Designing a minibinder for a TonB family protein from Kordiimonadales

This site poses a mixed chemical problem. The target offers the edge of a beta strand, whose backbone needs hydrogen-bond partners, beside a helix on which greasy side chains mingle with positively charged ones. A binder has to suit all of these at close quarters. Everything said here about structures and binding outcomes comes from computed predictions, not measurements.

Target sequence: MSFFKVSGLKHLSALAVAGVLAATTVGVPGAMADVGAWRKAMVKHIIDKHIYPRSAIQQEVEGTAKVRLTIDRAGTIVTYEIVEPTGQAILDETIPQMLDRMNPVPPPPDDVPDSNLTFVLPLSWRLQ

Starting binder, 63 residues: MKRLVIKYASLEFENEEIKTYQLSIVIYDDDDGKELRRETLEAFEGTEEEFEKEVEEFLKEFQ

This is the structural model for those sequences.
């Protein structure tokens, strides 16, 4: 009972036809999945290196900062700028330490354009 | 006494409405400074408004 082989032939034929008609470059989800997977790896990497100092927790200090990063294709942070500090010294002092801990970041795939190797990283410290 | 610490990070590219967010929560014993539990939620892709709603729904479990 080997109708699976026949089903495989039907499947193969359908893929070939769909690929040709769809201008296959548009239908290549791998490029989007590669960028999407990289973005998820990036935020996971960053949050794993995030520091909420105990003194800030005890003093109930919260804030949000934005840091502009520029990375190279190896994922090395080549420069950064704190474009919006939290305004709380306890939190703002951790930012260079966190950036050092996260360097290098996951390397971007080739389909991330050079213009996206500079981006803004918002970081948040909240208490409930 | 327990305290909920919320940390998040995102990536913002110019002129993109859809962003990728990562949320981590830590439940902290405020009396002795001990971390009791840590959870990092799956990465979320969406608008900032959608992310804030997701965080709000998640935090209802801690009210």
């Amino acid at each position: 009972m080997s109708f699976f082989k026949v089903s495989g032939l039907k499947h193969l034929s359908a893929l070939a036809v769909a690929g040709v008609l769809a201008a296959t470059t548009v239908g290549v989800p791998g490029a989007m999945a590669d960028v999407g997977a990289w973005r998820k790896a990036m935020v996971k990497h960053i949050i794993d290196k995030h520091i909420y100092p105990r003194s800030a927790i005890q003093q109930e200090v919260e804030g949000t900062a934005k840091v502009r990063l520029t990375i190279d294709r190896a994922g090395t942070i080549v420069t950064y700028e704190i474009v919006e500090p939290t305004g709380q010294a306890i939190l703002d002092e951790t930012i260079p330490q966190m950036l050092d801990r996260m360097n290098p970041v996951p390397p971007p795939p080739d389909d991330v354009p050079d213009s996206n190797l500079t981006f803004v990283l918002p970081l948040s410290w909240r208490l409930q | 006494m327990k305290r909920l610490v919320i940390k998040y990070a995102s990536l913002e590219f110019e002129n993109e409405e859809i962003k990728t967010y990562q949320l981590s929560i830590v439940i902290y014993d405020d009396d002795d400074g001990k971390e009791l539990r840590r959870e990092t939620l799956e990465a979320f892709e969406g608008t900032e408004e959608e992310f804030e709603k997701e965080v709000e729904e998640f935090l209802k479990e801690f009210q």

In the starting model, the binder's first strand pairs with the target strand running from V120 to Q128. Its second strand and nearby loops cover the target's helices. Each candidate is made from the running best, initially this design, and compared with it.

What happens with A to F at position 9? This alanine, in the binder's first strand, rests against target I46.

Result: The substitution is predicted to be harmful, and the candidate cannot be placed reliably on the target. A phenyl ring probably needs more room than this spot offers.

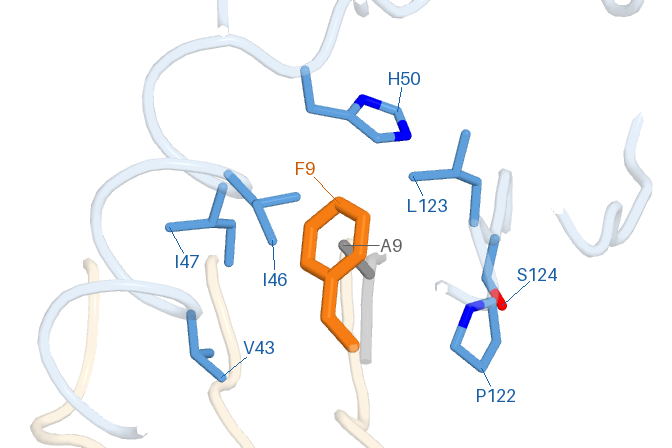
A to F at position 9 near target V43, I46 and L123, with the old side chain gray, the new one orange and target residues blue. Each close-up shows one of several predicted models, with close polar atoms joined by dashes; the description keeps to bonds found in a majority of the models.

How does the binder respond to K to A at position 7, L to W at position 11 and I to K at position 18? In its first strand, K7 touches target H50 and Y52 and hydrogen-bonds to the H50 backbone, while L11 nestles among target R39, M42, V43 and F119. Binder I18, in a loop, has no lasting contact.

Result: Computed binding goes down, and the binding geometry becomes uncertain. Alanine cannot make the lysine's hydrogen bond and tryptophan may crowd the leucine's pocket, but the effects cannot be separated.

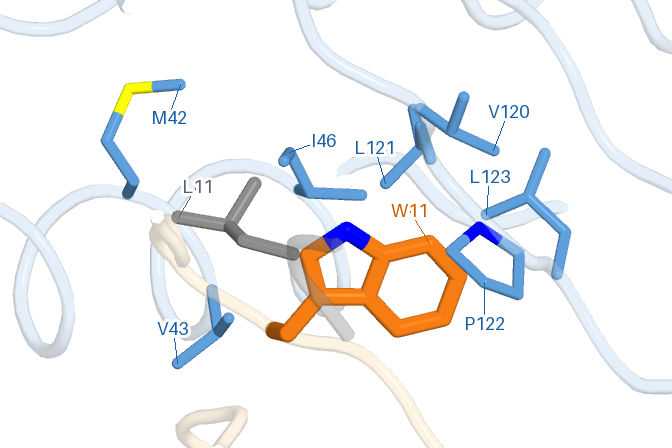
L to W at position 11 near target M42, V43 and L121, with the candidate laid onto the earlier design's pose.

What about E to D at position 12 with E to I at position 16? Binder E12 pairs its backbone with target V120 and touches V120 and P122. In the following loop, E16 forms a salt bridge with target R39.

Result: The pair is computed to be unfavorable, and no dependable complex emerges. Isoleucine cannot form a salt bridge, and aspartate is shorter than glutamate and less suited to strands. Either could matter.

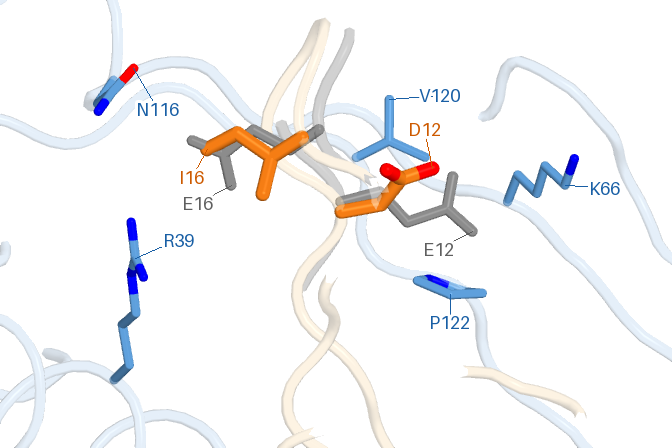
E to D at position 12 and E to I at position 16, with target R39, K66, V120 and P122.

What follows from A to S at position 9, F to M at position 13 and L to F at position 59? Binder A9 meets target I46, and the loop residue F13 lies against target W38, R39, N116 and F119. L59, in the binder's helix, only grazes target Q128.

Result: This candidate is predicted to bind worse, with no trustworthy placement. Losing a flat ring beside the target's aromatic residues is one plausible cause, and putting a hydroxyl beside its I46 is another.

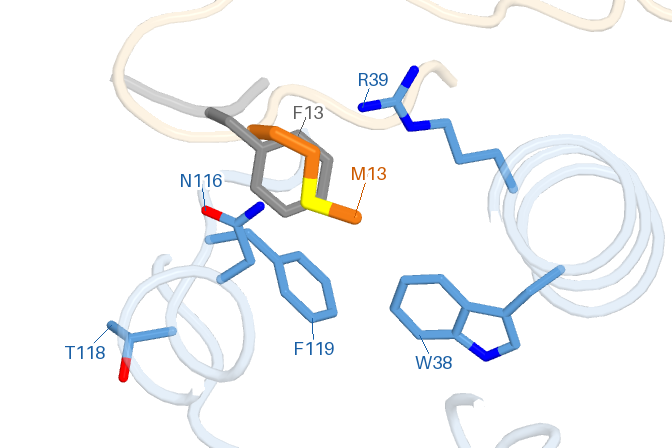
F to M at position 13, with target W38, R39, N116 and F119.

Now consider K to S at position 7, A to W at position 9 and Q to M at position 22: what changes? Binder K7 engages target H50 and Y52, and A9 touches target I46. Q22, in the binder's second strand, lies across target V43, K44 and I47.

Result: The combination is inferior by the score, and its pose is unresolved. Crowding at position 9 would agree with the phenylalanine result, though the other substitutions may contribute.

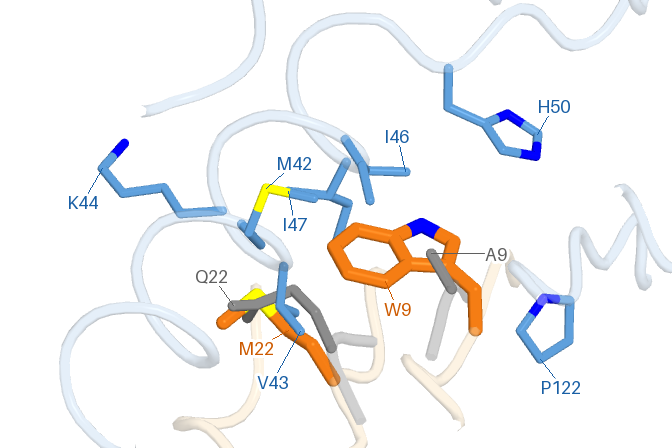
A to W at position 9 and Q to M at position 22, with target V43, K44, I46 and I47.

What is the effect of R to N at position 3 and L to Y at position 4? At the start of the binder's first strand, R3 forms a salt bridge with target E60 and touches target L127. L4 lies against target Q128 and pairs with its backbone.

Result: Together they are predicted to be harmful, leaving no reliable pose. Neutral asparagine gives up the charge pairing, which may loosen this end of the strand. The tyrosine's share is unknown.

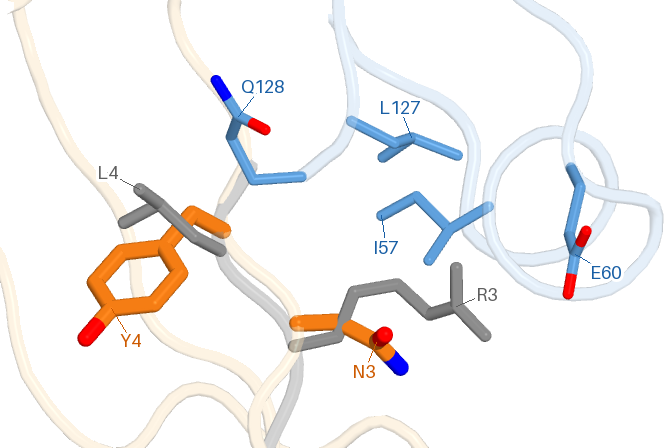
R to N at position 3 and L to Y at position 4 near target E60, L127 and Q128, with the candidate laid onto the earlier design's pose.

What does S to A at position 10 do? This serine, in the binder's first strand, makes a backbone hydrogen bond with target P122.

Result: Computed binding goes up, and the candidate becomes the running best. A10 keeps the backbone bond and also settles against target P122. A methyl group probably suits the nonpolar proline ring better than a hydroxyl does.

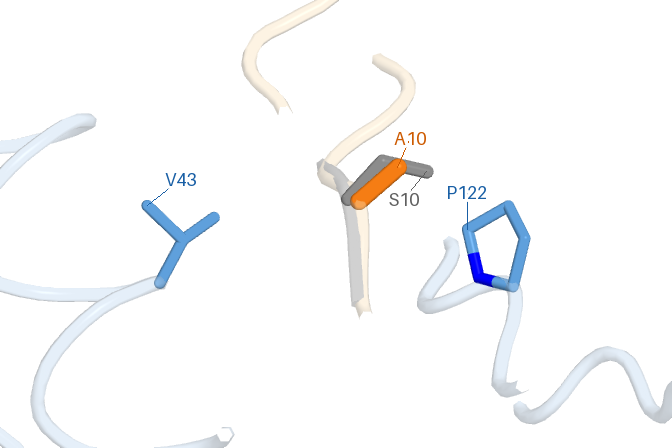
S to A at position 10, with target V43 and P122.

How do Y to F at position 8 and A to E at position 10 fare? Binder Y8 pairs with the backbone of target S124 and touches that residue, while A10 does the same with target P122.

Result: The candidate is predicted to bind worse and has no well-defined placement. A charged glutamate may be a poor neighbor for the proline, although the tyrosine's lost hydroxyl could also count.

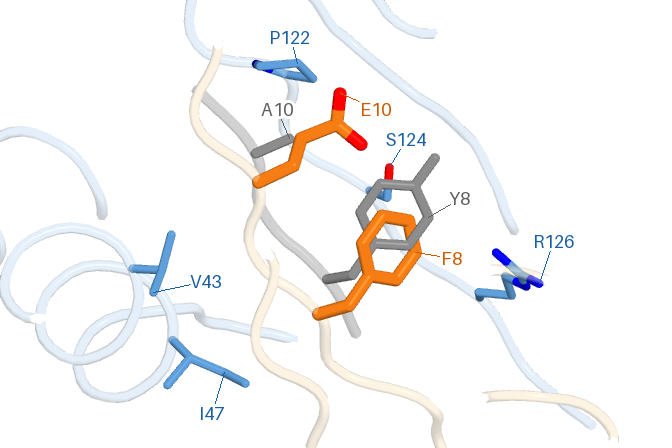
Y to F at position 8 and A to E at position 10, with target P122, S124 and R126.

What comes of K to V at position 7 with A to Y at position 9? Binder K7 reaches target H50 and Y52, hydrogen-bonding to the H50 backbone, and A9 sits against target I46.

Result: Computed binding goes down sharply, and no credible complex forms in the model. Another ring at position 9 suggests crowding again, perhaps compounded by losing the lysine's hydrogen bond.

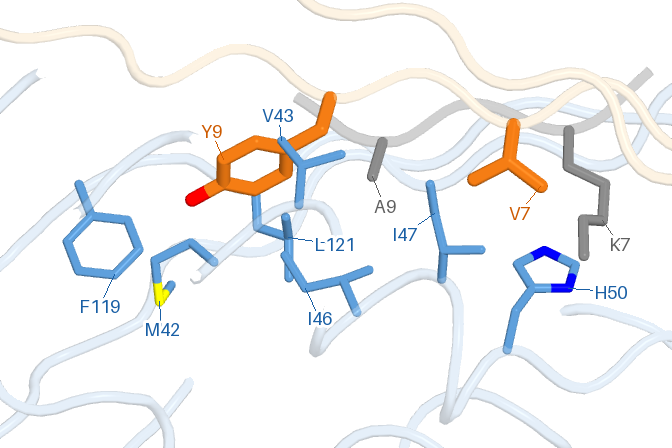
K to V at position 7 and A to Y at position 9, with target V43, I46, I47 and H50.

What happens with E to Q at position 16 and G to N at position 33? Binder E16 holds its salt bridge to target R39, and G33, in the third strand, just brushes target R54.

Result: The pair is predicted to be harmless but no real gain, so the running best stays. Q16 and N33 only skim target N116 and R54, respectively. Target R39 gains a hydrogen bond from binder T20 and a salt bridge from binder E45, which may make up for the lost partner.

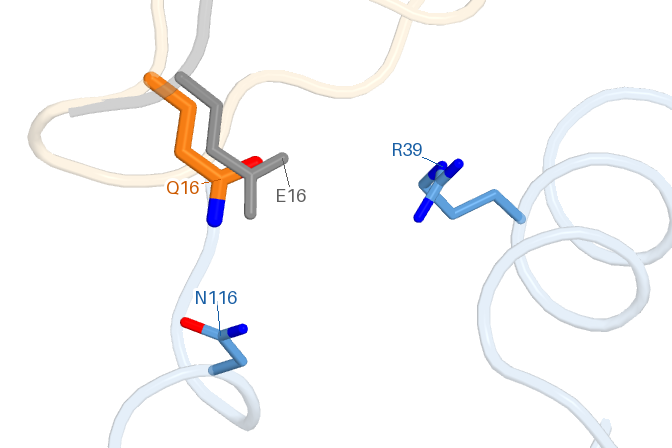
E to Q at position 16, with target R39 and N116.

What about S to T at position 24 and E to F at position 45? S24, in the binder's second strand, touches target I47. E45, in its fourth strand, lies against target K40.

Result: This candidate is superior by the score, and both substitutions are carried forward. T24 makes only faint contact with target I47, whereas F45 spreads over target G36, R39 and K40. A ring can cover the exposed surface at a glycine and the hydrocarbon stems of arginine and lysine. That is the likelier source of the gain, though neither substitution is tested alone.

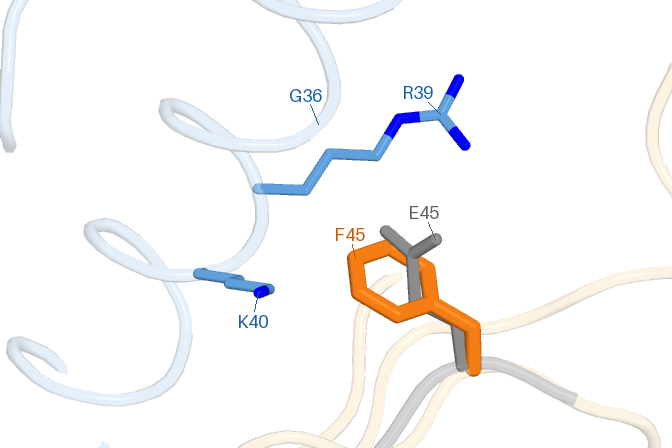
E to F at position 45, with target G36, R39 and K40.

How does the design take R to H at position 3, I to M at position 6 and Q to M at position 22? Binder R3 is salt-bridged to target E60, I6 touches target R126 and pairs with its backbone, and Q22 spans target V43, K44 and I47.

Result: The set is computed to be unfavorable. H3 touches target I57 instead of E60, M6 keeps its contacts and adds target Q128, and M22 keeps the glutamine's neighbors. Binder T40 loses contact with target K44. The missing salt bridge is a reasonable suspect, as it was with asparagine at position 3.

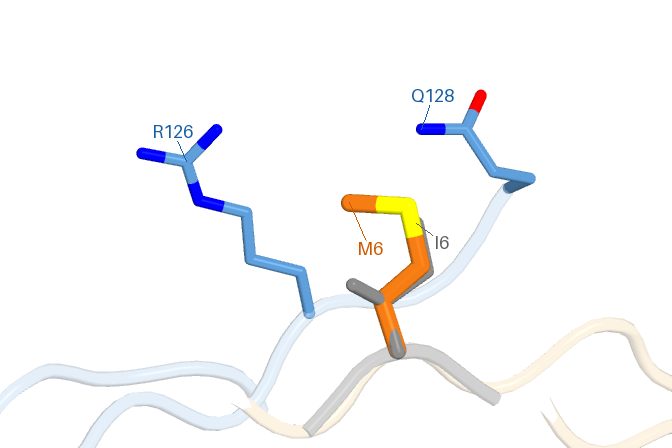
I to M at position 6 near target R126 and Q128, with the old binder laid onto the new pose.

What does L to Y at position 11 do by itself? This binder leucine occupies the pocket lined by target R39, M42, V43 and F119.

Result: The candidate is predicted to bind far worse, and its position on the target is uncertain. The pocket seems to fit a branched aliphatic side chain but not a longer, rigid ring, which also agrees with the tryptophan candidate.

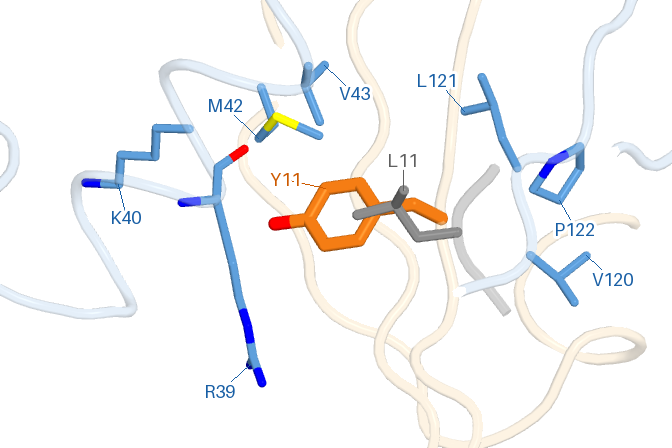
L to Y at position 11, with target R39, M42, V43 and L121.

What follows from Y to Q at position 8, Q to T at position 22 and G to N at position 33? Binder Y8 pairs with target S124 and now touches both S124 and R126. Q22 covers target V43, K44 and I47, and G33 is at the fringe of target R54.

Result: The trio is predicted to be helpful and joins the running best. Q8 keeps its S124 contacts and hydrogen-bonds to target R126, T22 retains target V43 and I47, and N33 has no persistent partner. Binder A9, E12 and Y28 lose their packing against target I46, V120 and I57, respectively. The new hydrogen bond and threonine's preference for strands may outweigh those losses, but the credit cannot be divided.

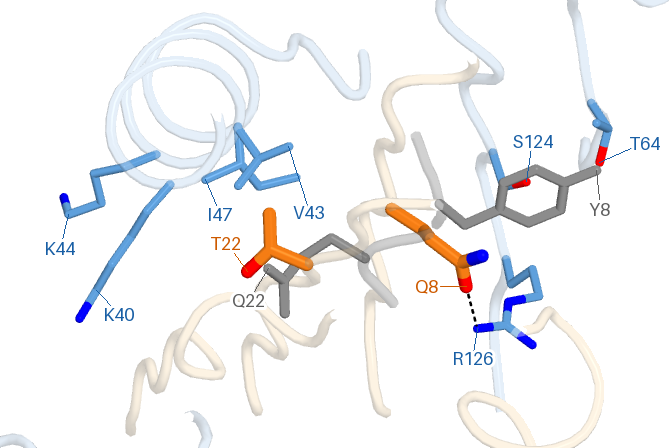
Y to Q at position 8 and Q to T at position 22, with target V43, I47, S124 and R126.

What is the effect of Y to W at position 28? This tyrosine, in the binder's second strand, now makes only marginal contact with target R54.

Result: Computed binding goes up greatly, and the tryptophan is kept. W28 lies against target R54 and I57, although binder R3 loses a hydrogen bond to the I57 backbone. The broader ring probably spans the gap, offering one surface to both the arginine and the greasy isoleucine.

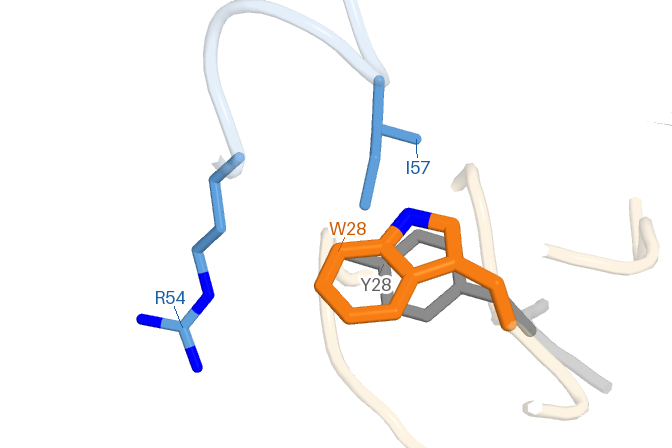
Y to W at position 28, with target R54 and I57.

What comes of F to Y at position 13 and A to P at position 43? Both sit in binder loops, F13 against target W38, R39, N116 and F119, and A43 against target K40.

Result: Computed binding is about level, and neither substitution is kept. Y13 hydrogen-bonds to the backbone of target N116 but leaves W38, while P43 adds target V43 and K44. Binder L11 trades contact with target V43 for a backbone hydrogen bond to R39, and E12 gains a salt bridge to target K66 and contact with V120. These contacts do not clearly explain the lack of improvement.

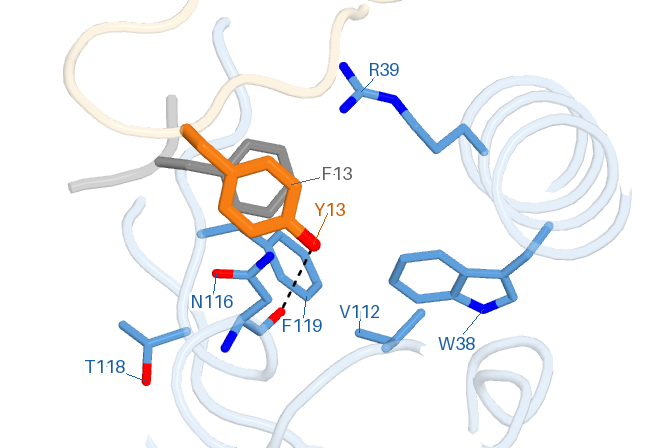
F to Y at position 13, with target W38, R39, N116 and F119.

The overall best is the candidate that introduces W28. It also carries Q8, A10, T22, T24, N33 and F45, and is predicted to bind far better than the start, with a confidently modelled interface.

Final binder: MKRLVIKQAALEFENEEIKTYTLTIVIWDDDDNKELRRETLEAFFGTEEEFEKEVEEFLKEFQ

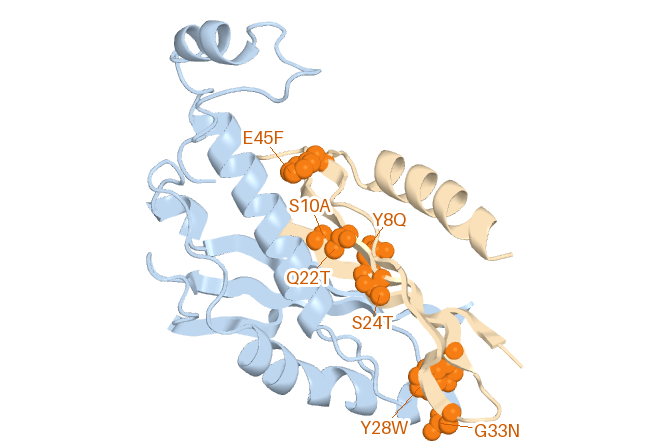
The whole final complex, with the target pale blue, the binder pale orange and side chains that differ from the start as orange spheres.

The predictions favor a binder whose positions 4, 6, 8, 10 and 12 pair their backbone with the target strand. Along that stretch they favor alanine at 10 against target P122, leucine at 11 in the pocket by target M42 and F119, and alanine at 9. Just beyond, an aromatic at 13 suits target F119. The largest single predicted gain comes from tryptophan at 28 over target R54 and I57.

With less certainty, since these positions change only in groups, the predictions favor arginine at 3 for target E60, lysine at 7 for target H50, glutamine at 8 for target R126, threonine at 22 over target V43 and I47, and phenylalanine at 45 by target R39. The salt bridge from position 16 appears replaceable when other binder residues engage R39. The predictions argue most clearly against aromatic rings at 9 and 11, and more tentatively against a charge at 10 or losing the positive side chains at 3 and 7.